# Substitutions in a nanobody against an SMI1/KNR4 family protein

The target was an SMI1/KNR4 family protein from Bacillales.

Target sequence: MRGKKFPRELKQFYNEIGYGFVCKSIESRFNRIMGPGSVLDFINGEDIYLDDIRLDHYTDENELVFYEVSELSCLVMNLDEEDTDGCCPIYYEGDLIANSLEDFLRKMNRNPNYYLKK

Starting nanobody (the binder), numbered sequentially: EVQLVESGGGVVQPGGSLRLSCAASGSLSGFTILAWYRQAPGKQRELVALIFSSGRTYSADSVKGRFTISRVNAKDTVYLQMNSLRPEDTALYYCYMERGGDSGIGFYWGQGTLVTVSS

Folding the sequences together gives this model.
């Protein structure tokens, strides 16, 4: 680990639930919760992320890329804002979209897959 | 609902130039990822150019130095300036945008504008 520490909520999620695709993407969207190996590979620019165009954009050491939205974009957790429960807020291109991973998953579950596919 | 409308396609000789436009029916101020894709007959759709919310741009190697993406928020429009056109640039060009929002992330495609480069 290049000095980055997984937030406690994310570690619990990996241990108890897993990771993978959140919903089926029809177009350029992946909608994928990255596993710990993929998170590290992205940080290091290795394996499937070698020469990935997103590497030069997602460079903030205080943010952890953990979710692939599309071939062009990712979600990040702000590691500086981890709360006492081990939850980090989640941002899409600077916009706060969820206060925790649990909050994010609940919001994704409530929003029909329909609007994400348009 | 946001709709994207491309324009500026046409027939042009090799070495010529075209400027593609993509007008959004809503404000561009909420869009964070803006891109142009193209698809030639019988081929897979490919990314041509991208502009991030930071203003950083990317162009595919096949068009680097010849195509430039830009955005003008005051006009709610994304442009693709295409210079030194080649026959292999012939394709249907699509505008693509992502926007964050209250309940998630929106993904939007235009219907495409045809570019034909022929001698």
């Amino acid at each position: 680990m290049r000095g980055k520490k997984f937030p406690r909520e994310l570690k619990q999620f990996y241990n108890e639930i897993g990771y993978g695709f959140v919903c089926k993407s029809i177009e350029s969207r992946f909608n994928r919760i990255m596993g710990p190996g993929s998170v590290l590979d992205f940080i290091n620019g290795e394996d499937i992320y070698l020469d990935d165009i997103r590497l030069d954009h997602y460079t903030d050491e205080n943010e952890l890329v953990f979710y692939e939205v599309s071939e062009l974009s990712c979600l990040v957790m702000n590691l500086d804002e981890e709360d006492t429960d081990g939850c980090c807020p989640i941002y899409y291109e600077g916009d706060l979209i969820a206060n925790s991973l649990e909050d994010f998953l609940r919001k994704m579950n409530r929003n029909p897959n329909y609007y994400l596919k348009k | 609902e946001v709709q994207l409308v491309e324009s500026g396609g046409g027939v042009v000789q090799p070495g010529g130039s075209l400027r593609l436009s993509c007008a959004a029916s809503g404000s561009l101020s909420g869009f964070t990822i803006l891109a142009w894709y193209r698809q030639a007959p019988g081929k897979q759709r490919e990314l041509v150019a991208l502009i991030f919310s930071s203003g950083r741009t990317y162009s595919a190697d096949s068009v680097k130095g010849r195509f430039t993406i830009s955005r003008v928020n005051a006009k709610d429009t994304v442009y693709l300036q295409m210079n030194s056109l080649r026959p292999e640039d012939t394709a249907l060009y699509y505008c693509y945008m992502e926007r964050g929002g209250d309940s998630g992330i929106g993904f939007y495609w235009g219907q495409g504008t045809l570019v034909t480069v022929s001698s």

Binding was never measured; every structure and outcome here was computed.

## Y58F and I105L

When Y58F and I105L were introduced into the starting design, predicted binding weakened. In CDR2, Phe58 lay against target Ile53 as tyrosine had. In CDR3, Leu105 kept isoleucine's contact with target Tyr92 and added Val69, but framework Tyr37 lost its packing against target Leu72. The starting design remained the incumbent.

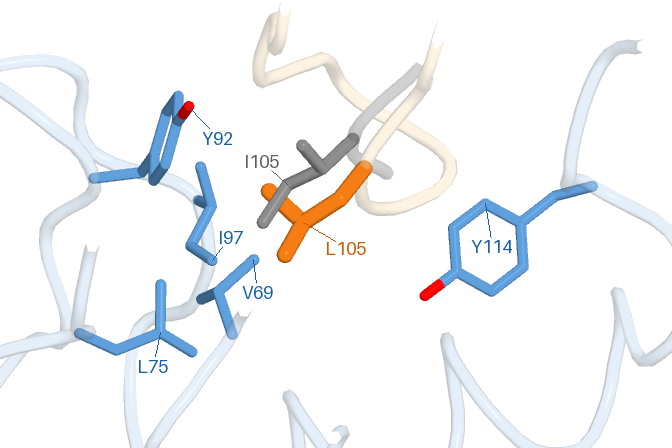
I105L near target Val69 and Tyr92, with the old side chain gray, the new one orange and target residues blue. Only one of the repeated predictions is pictured each time, with dashes for its possible hydrogen bonds; the text goes by what most predictions agree on, which may be fewer bonds.

## T32R and I105L

T32R with I105L was expected to weaken the complex. In CDR1, Arg32 gave up threonine's hydrogen bond to target Tyr92 and contact with Glu93, while forming a salt bridge to Asp95 and reaching Tyr115 and Lys118. The binder shifted, and Leu105 left target Tyr92. The new charge pair apparently did not offset these changes, and neither substitution was kept.

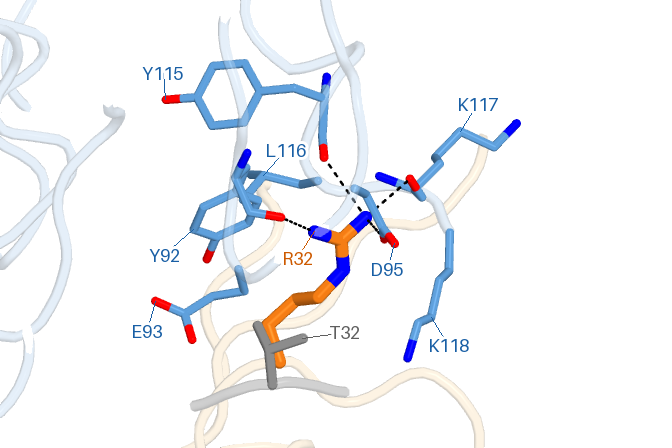
T32R near target Tyr92, Glu93, Asp95 and Lys118.

## R56N and R99F

Following R56N and R99F, predicted binding was far worse than the incumbent's. Arg56 in CDR2 had rested against target Asp56 and hydrogen-bonded to its backbone, while Arg99 in CDR3 had only grazed target Tyr92. The variant could not be placed reliably on the target, leaving the cause unresolved, and was dropped.

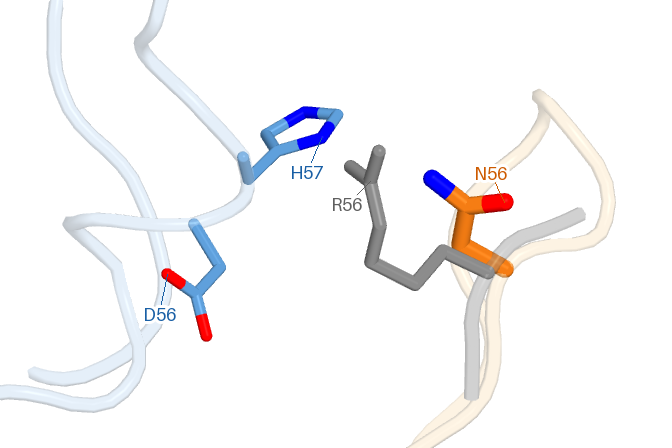
R56N near target Asp56 and His57, with the variant laid onto the earlier pose.

## Y58R and R99Y

The Y58R/R99Y variant's modelled grip was looser than before. Arg58 traded the ring's packing on target Ile53 for a salt bridge to Asp56. Tyr99 found no lasting contact, and binder Leu50 lost target Leu72. An exposed charge pair may have been a poor exchange for hydrophobic contact, although R99Y could also have contributed. The incumbent stood.

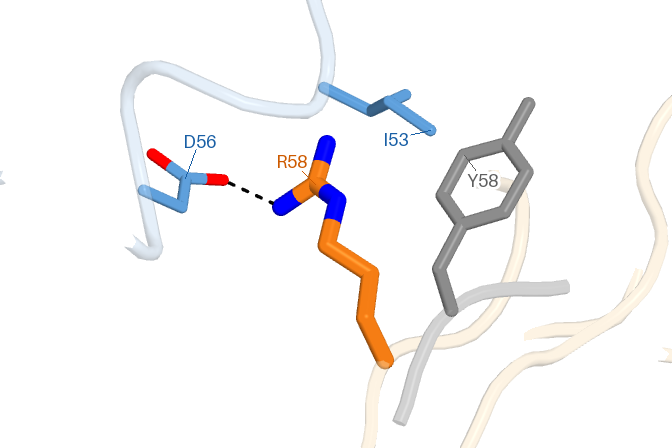
Y58R near target Ile53 and Asp56.

## T32R and F52Y

With T32R and F52Y adopted, the target was predicted to be held more tightly. Arg32 formed the salt bridge to target Asp95 while still lying against Tyr92 and Glu93. In CDR2, Tyr52 preserved the ring contact with target His57, and its added hydroxyl allowed a hydrogen bond to the Leu72 backbone. Adding polar bonds while retaining this packing plausibly outweighed the lost contact between binder Tyr37 and target Leu72. This variant became the incumbent.

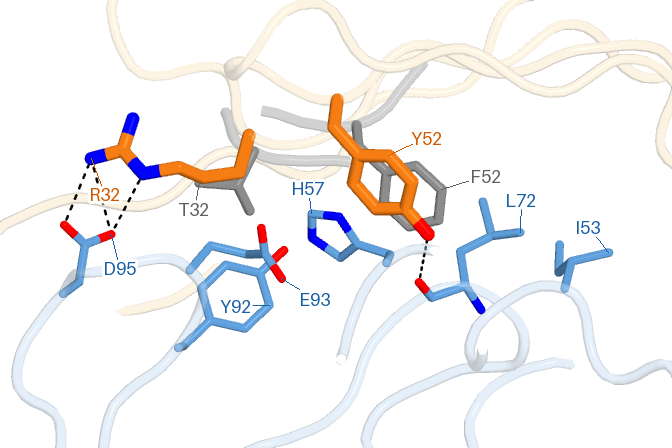
T32R and F52Y near target His57, Leu72, Tyr92, Glu93 and Asp95.

## R32T, I33Y, Y52F and I105V

According to the prediction, the R32T/I33Y/Y52F/I105V variant bound far worse than the incumbent, and it had no dependable pose. The reversions removed the groups that bonded to target Asp95 and Leu72. Since the starting design had docked without them, suspicion also fell on bulky Tyr33, replacing an isoleucine against target Leu72 and Ser73, and shorter Val105, replacing one against Tyr92 and Tyr115. None was kept.

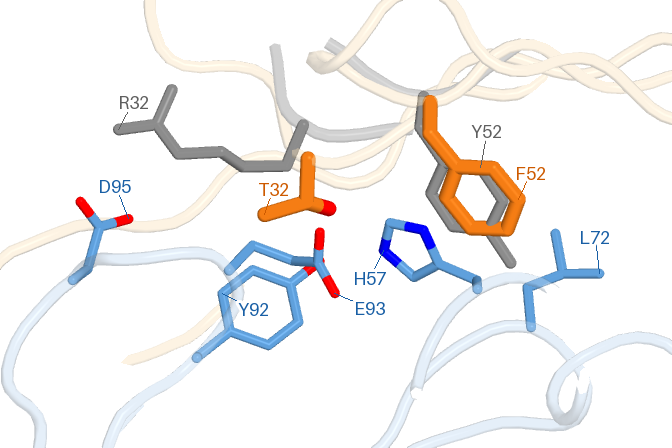
Y52F and R32T near target His57, Leu72, Tyr92 and Asp95, with the variant laid onto the earlier pose.

## R99G and I105L

When R99G and I105L were introduced, predicted binding improved. Glycine removed a positive charge that had sat near target Lys117. Leu105 gave up isoleucine's packing and backbone bonds around target Tyr115, and binder Phe107 left target Val69 and Leu116, but binder Gly100 gained a backbone hydrogen bond with Leu116. Because I105L had appeared in weaker variants, relieved repulsion and a more flexible CDR3 were the likelier explanation, though R99G was not tested alone. Both substitutions entered the incumbent.

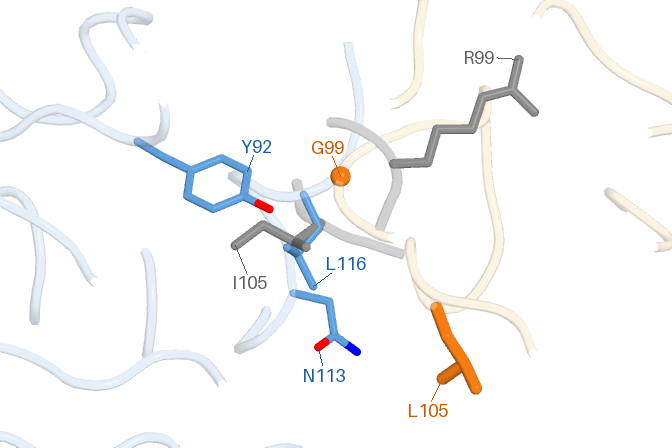
I105L and R99G near target Tyr92, Asn113 and Leu116, with the old binder laid onto the new pose.

## G30Y and Y58F

G30Y with Y58F was expected to leave the complex about as strong as before. In CDR1, Tyr30 settled against target Lys118, which glycine had only brushed, while binder Arg32 withdrew from that lysine. Phe58 still covered target Ile53, suggesting that the hydroxyl was dispensable. Gains and losses seemed to balance, and the incumbent stayed.

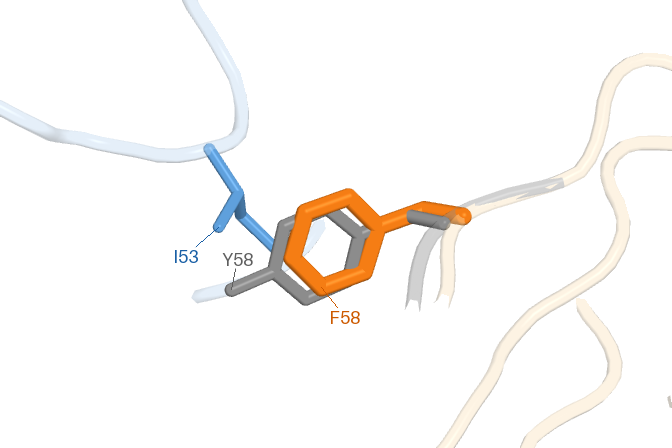
Y58F beside target Ile53.

## G99Y and G100Q

Following G99Y and G100Q, the target was predicted to be bound far worse. Tyr99 made no persistent contact, and Gln100 lost glycine's backbone hydrogen bond with target Leu116, only skimming the surface near Tyr92. Binder Gly104 also lost its bond to target Lys117. Side chains here probably obstructed a loop shape that glycine permitted. The variant was discarded.

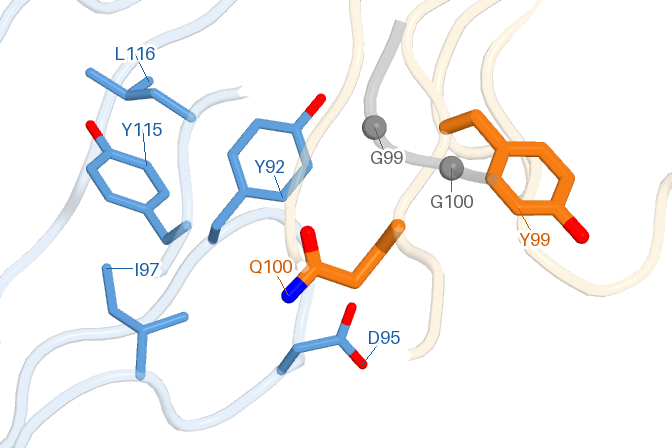
G100Q and G99Y near target Tyr92, Tyr115 and Leu116.

## G30Y and L50V

The G30Y/L50V variant's computed grip was about as tight as before. Tyr30 again lay on target Lys118, and in CDR2 the smaller Val50 sat against target Leu72, which leucine had only grazed. However, binder Arg32 lost its packing on target Lys118, and binder Arg56 on target Asp56. Contacts appeared merely redistributed, and the incumbent was retained.

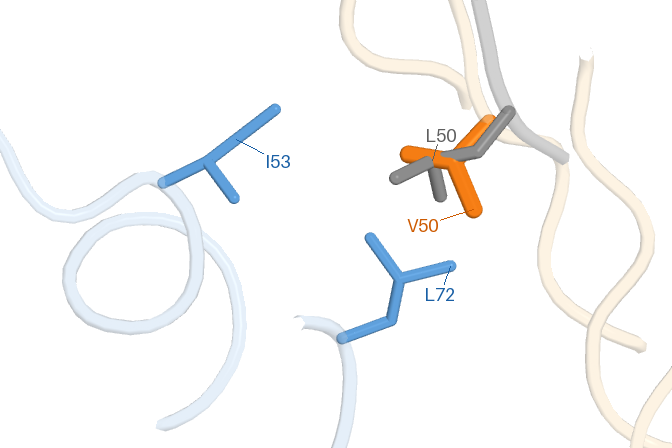
L50V near target Ile53 and Leu72.

## E98G and G99E

With E98G and G99E adopted, the predicted hold was far weaker, and no trustworthy pose emerged. Glu98 in CDR3 had hydrogen-bonded to target Ser70, Ser73 and Tyr92. Moving the carboxylate one position along probably took it away from these hydroxyls, and it also cost the flexibility of Gly99. The incumbent was unchanged.

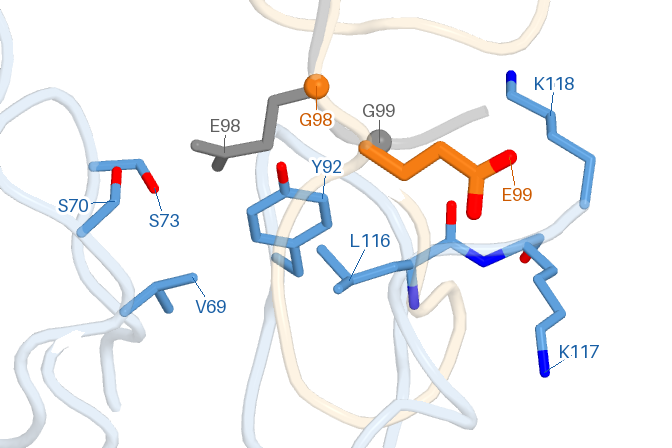
E98G and G99E near target Ser70, Ser73 and Tyr92, with the variant laid onto the earlier pose.

## Y52W and G106A

According to the prediction, the Y52W/G106A variant bound worse than the incumbent. Trp52 retained the contact with target His57 and the bond to the Leu72 backbone, while Ala106 in CDR3 added packing on target Asn113 and Leu116. Binder Arg32 and Arg56 lost some packing, but the contacts did not clearly explain the decline. Neither substitution was kept.

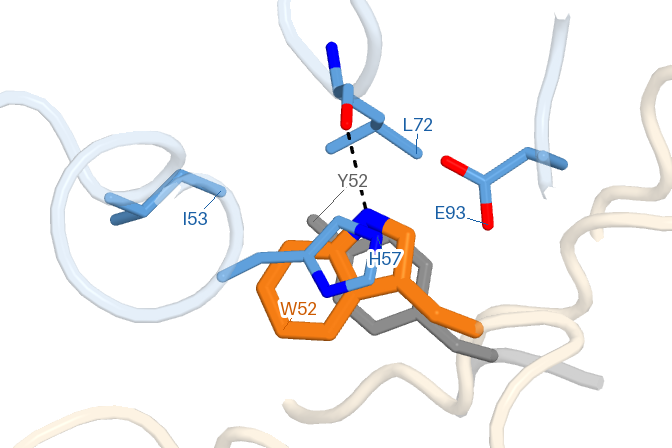
Y52W near target His57 and Leu72.

## G100D and L105F

When G100D and L105F were introduced, predicted binding weakened greatly. Phe105 engaged target Tyr92, Tyr115, Leu116 and Lys117, where leucine had made only glancing contacts. Asp100, however, lost the backbone bond with target Leu116 and found no stable replacement. As with Gln100, this suggested that the loop needed glycine here. The incumbent stood.

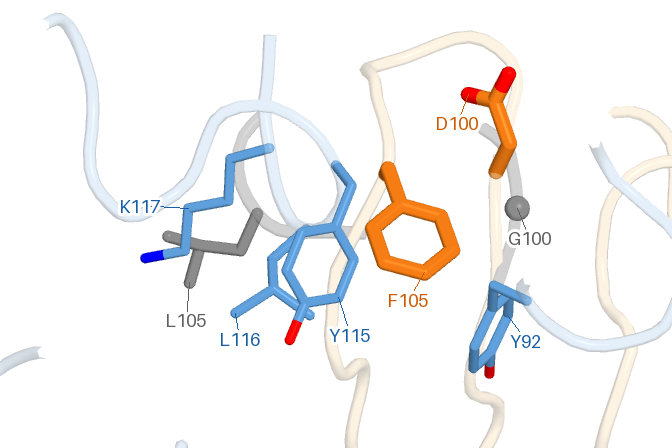
L105F and G100D near target Tyr92, Tyr115, Leu116 and Lys117, with the old binder laid onto the new pose.

## L28I, G30Y, L50V and Y58F

Together, L28I, G30Y, L50V and Y58F were expected to strengthen the complex. Tyr30 lay on target Lys118, Val50 met Leu72, and Phe58 extended from Ile53 to Asp56 and His57. Binder Tyr37 regained target Leu72, and binder Gly101 formed a backbone bond with target Lys118. Position 28 in CDR1 made no lasting contact before or after. As the earlier G30Y pairs had been neutral, the gain may have required the combination, or an indirect effect of Ile28. This variant became the incumbent.

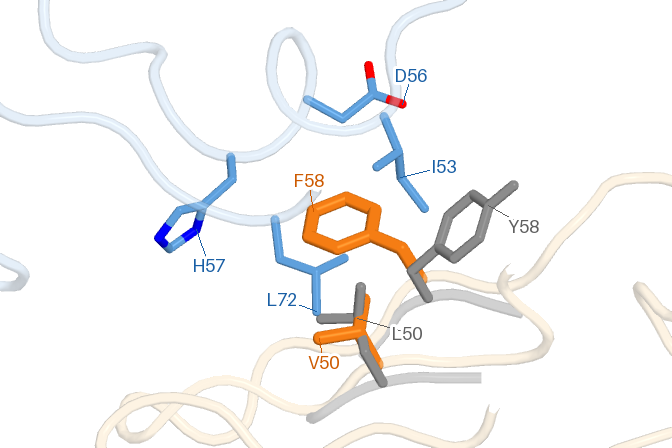
Y58F and L50V near target Ile53, Asp56, His57 and Leu72.

## I33V and F107V

Following I33V and F107V, predicted binding roughly matched the incumbent's. Val33 kept target Leu72 but no longer reached Ser73 or Glu93. In CDR3, Val107 rested on target Arg29 as phenylalanine had, and the backbone of binder Leu105 gained a bond to that arginine. Smaller hydrophobic side chains seemed sufficient, but the incumbent stayed.

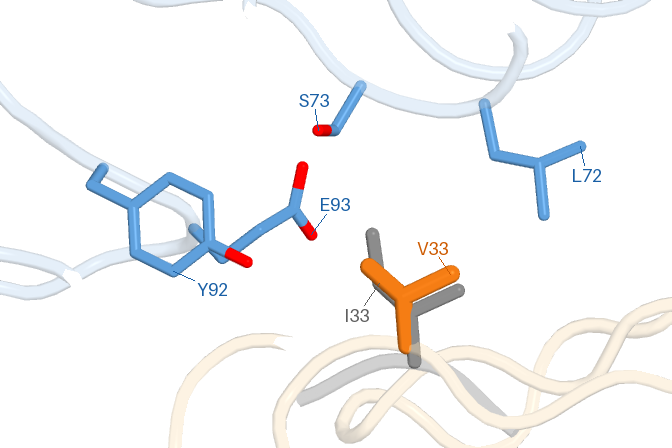
I33V near target Leu72, Ser73 and Glu93.

## E98Y and G99W

The E98Y/G99W variant's modelled grip was far looser than before, with no reliable placement on the target. Tyr98 removed the carboxylate that had bonded to target Ser70, Ser73 and Tyr92, and Trp99 put a large ring where glycine had only skimmed Tyr92 and Leu116. Lost bonds and crowding were both plausible causes. The variant was dropped.

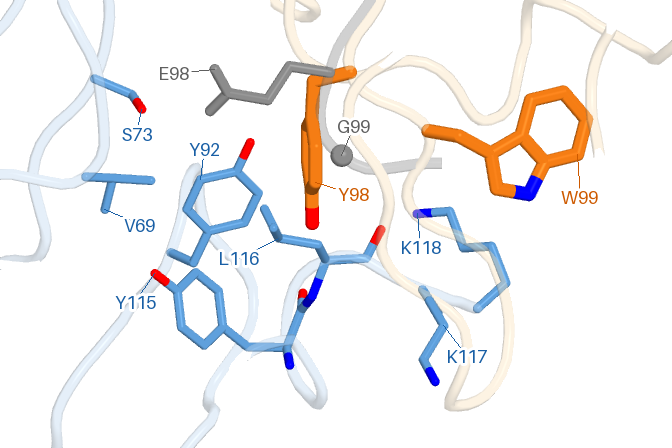
E98Y and G99W near target Ser73, Tyr92 and Leu116, with the variant laid onto the earlier pose.

## I33V and L34M

With I33V and L34M adopted, the predicted hold was about equally tight. Val33 again kept only target Leu72, and neighbouring position 34 in CDR1 had no sustained target contact as leucine or methionine. Isoleucine's extra reach to target Ser73 and Glu93 therefore appeared to matter little. The incumbent was retained.

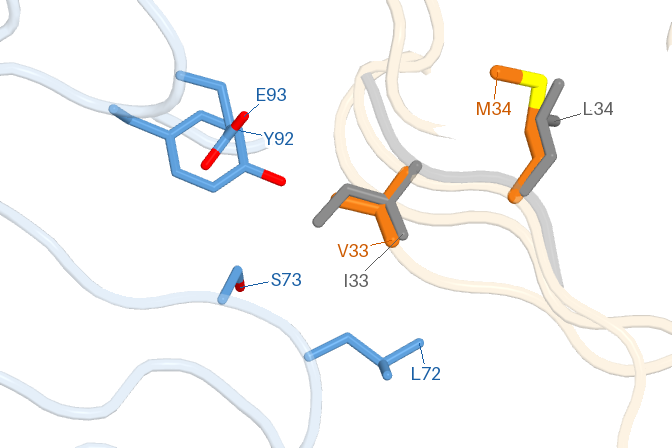
I33V and L34M near target Leu72, Ser73 and Glu93.

## I33F, V50I, G101Y and L105Y

According to the prediction, the I33F/V50I/G101Y/L105Y variant bound far worse than the incumbent. Phe33 additionally reached target His57 and Ile50 kept Leu72, but binder Tyr52 and Tyr37 lost their respective bond and packing with that leucine. Tyr101's backbone bonded to target Leu116 instead of Lys118, and Tyr105, like leucine, made only light contact. Added bulk may have disturbed the fit, though no single substitution could be blamed. None was kept.

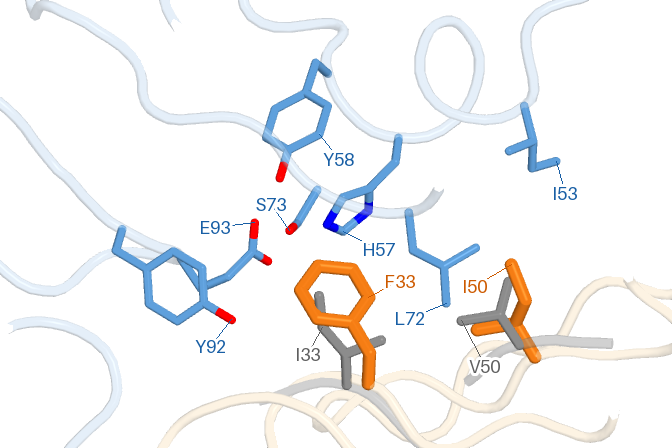
I33F and V50I near target Ile53, His57, Leu72 and Ser73.

## The final design and the target's preferences

The best design carried L28I, G30Y, T32R, L50V, F52Y, Y58F, R99G and I105L. It was predicted to bind far better than the starting nanobody, with a confidently modelled interface.

Final sequence: EVQLVESGGGVVQPGGSLRLSCAASGSISYFRILAWYRQAPGKQRELVAVIYSSGRTFSADSVKGRFTISRVNAKDTVYLQMNSLRPEDTALYYCYMEGGGDSGLGFYWGQGTLVTVSS

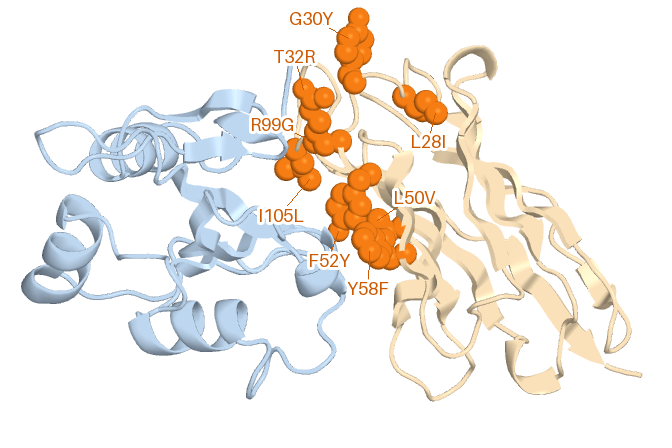
The final complex, with the target pale blue, the binder pale orange and side chains that differ from the start as orange spheres.

The predictions favored a close hydrophobic surround for target Leu72, supplied by binder Ile33, Tyr37, Leu47, Val50 and Tyr96; valine also sufficed at position 33. Beside it, they favored binder Tyr52 against target His57, bonded to the Leu72 backbone, and an aromatic ring at binder position 58 over target Ile53. The preferred polar anchors were binder Glu98 among target Ser70, Ser73 and Tyr92, and binder Arg32 paired with target Asp95. Along the target's C-terminal end, they favored glycines at binder positions 99 to 101, which let the CDR3 backbone bond with Leu116 and Lys118. Binder Tyr30 and Phe107 added peripheral packing on target Lys118 and Arg29.

Although substitutions were always tested in combination, the predictions argued against replacing binder Glu98, putting bulky or charged side chains into the glycine stretch, placing an aromatic ring at position 33, or trading the ring at position 58 for a charge.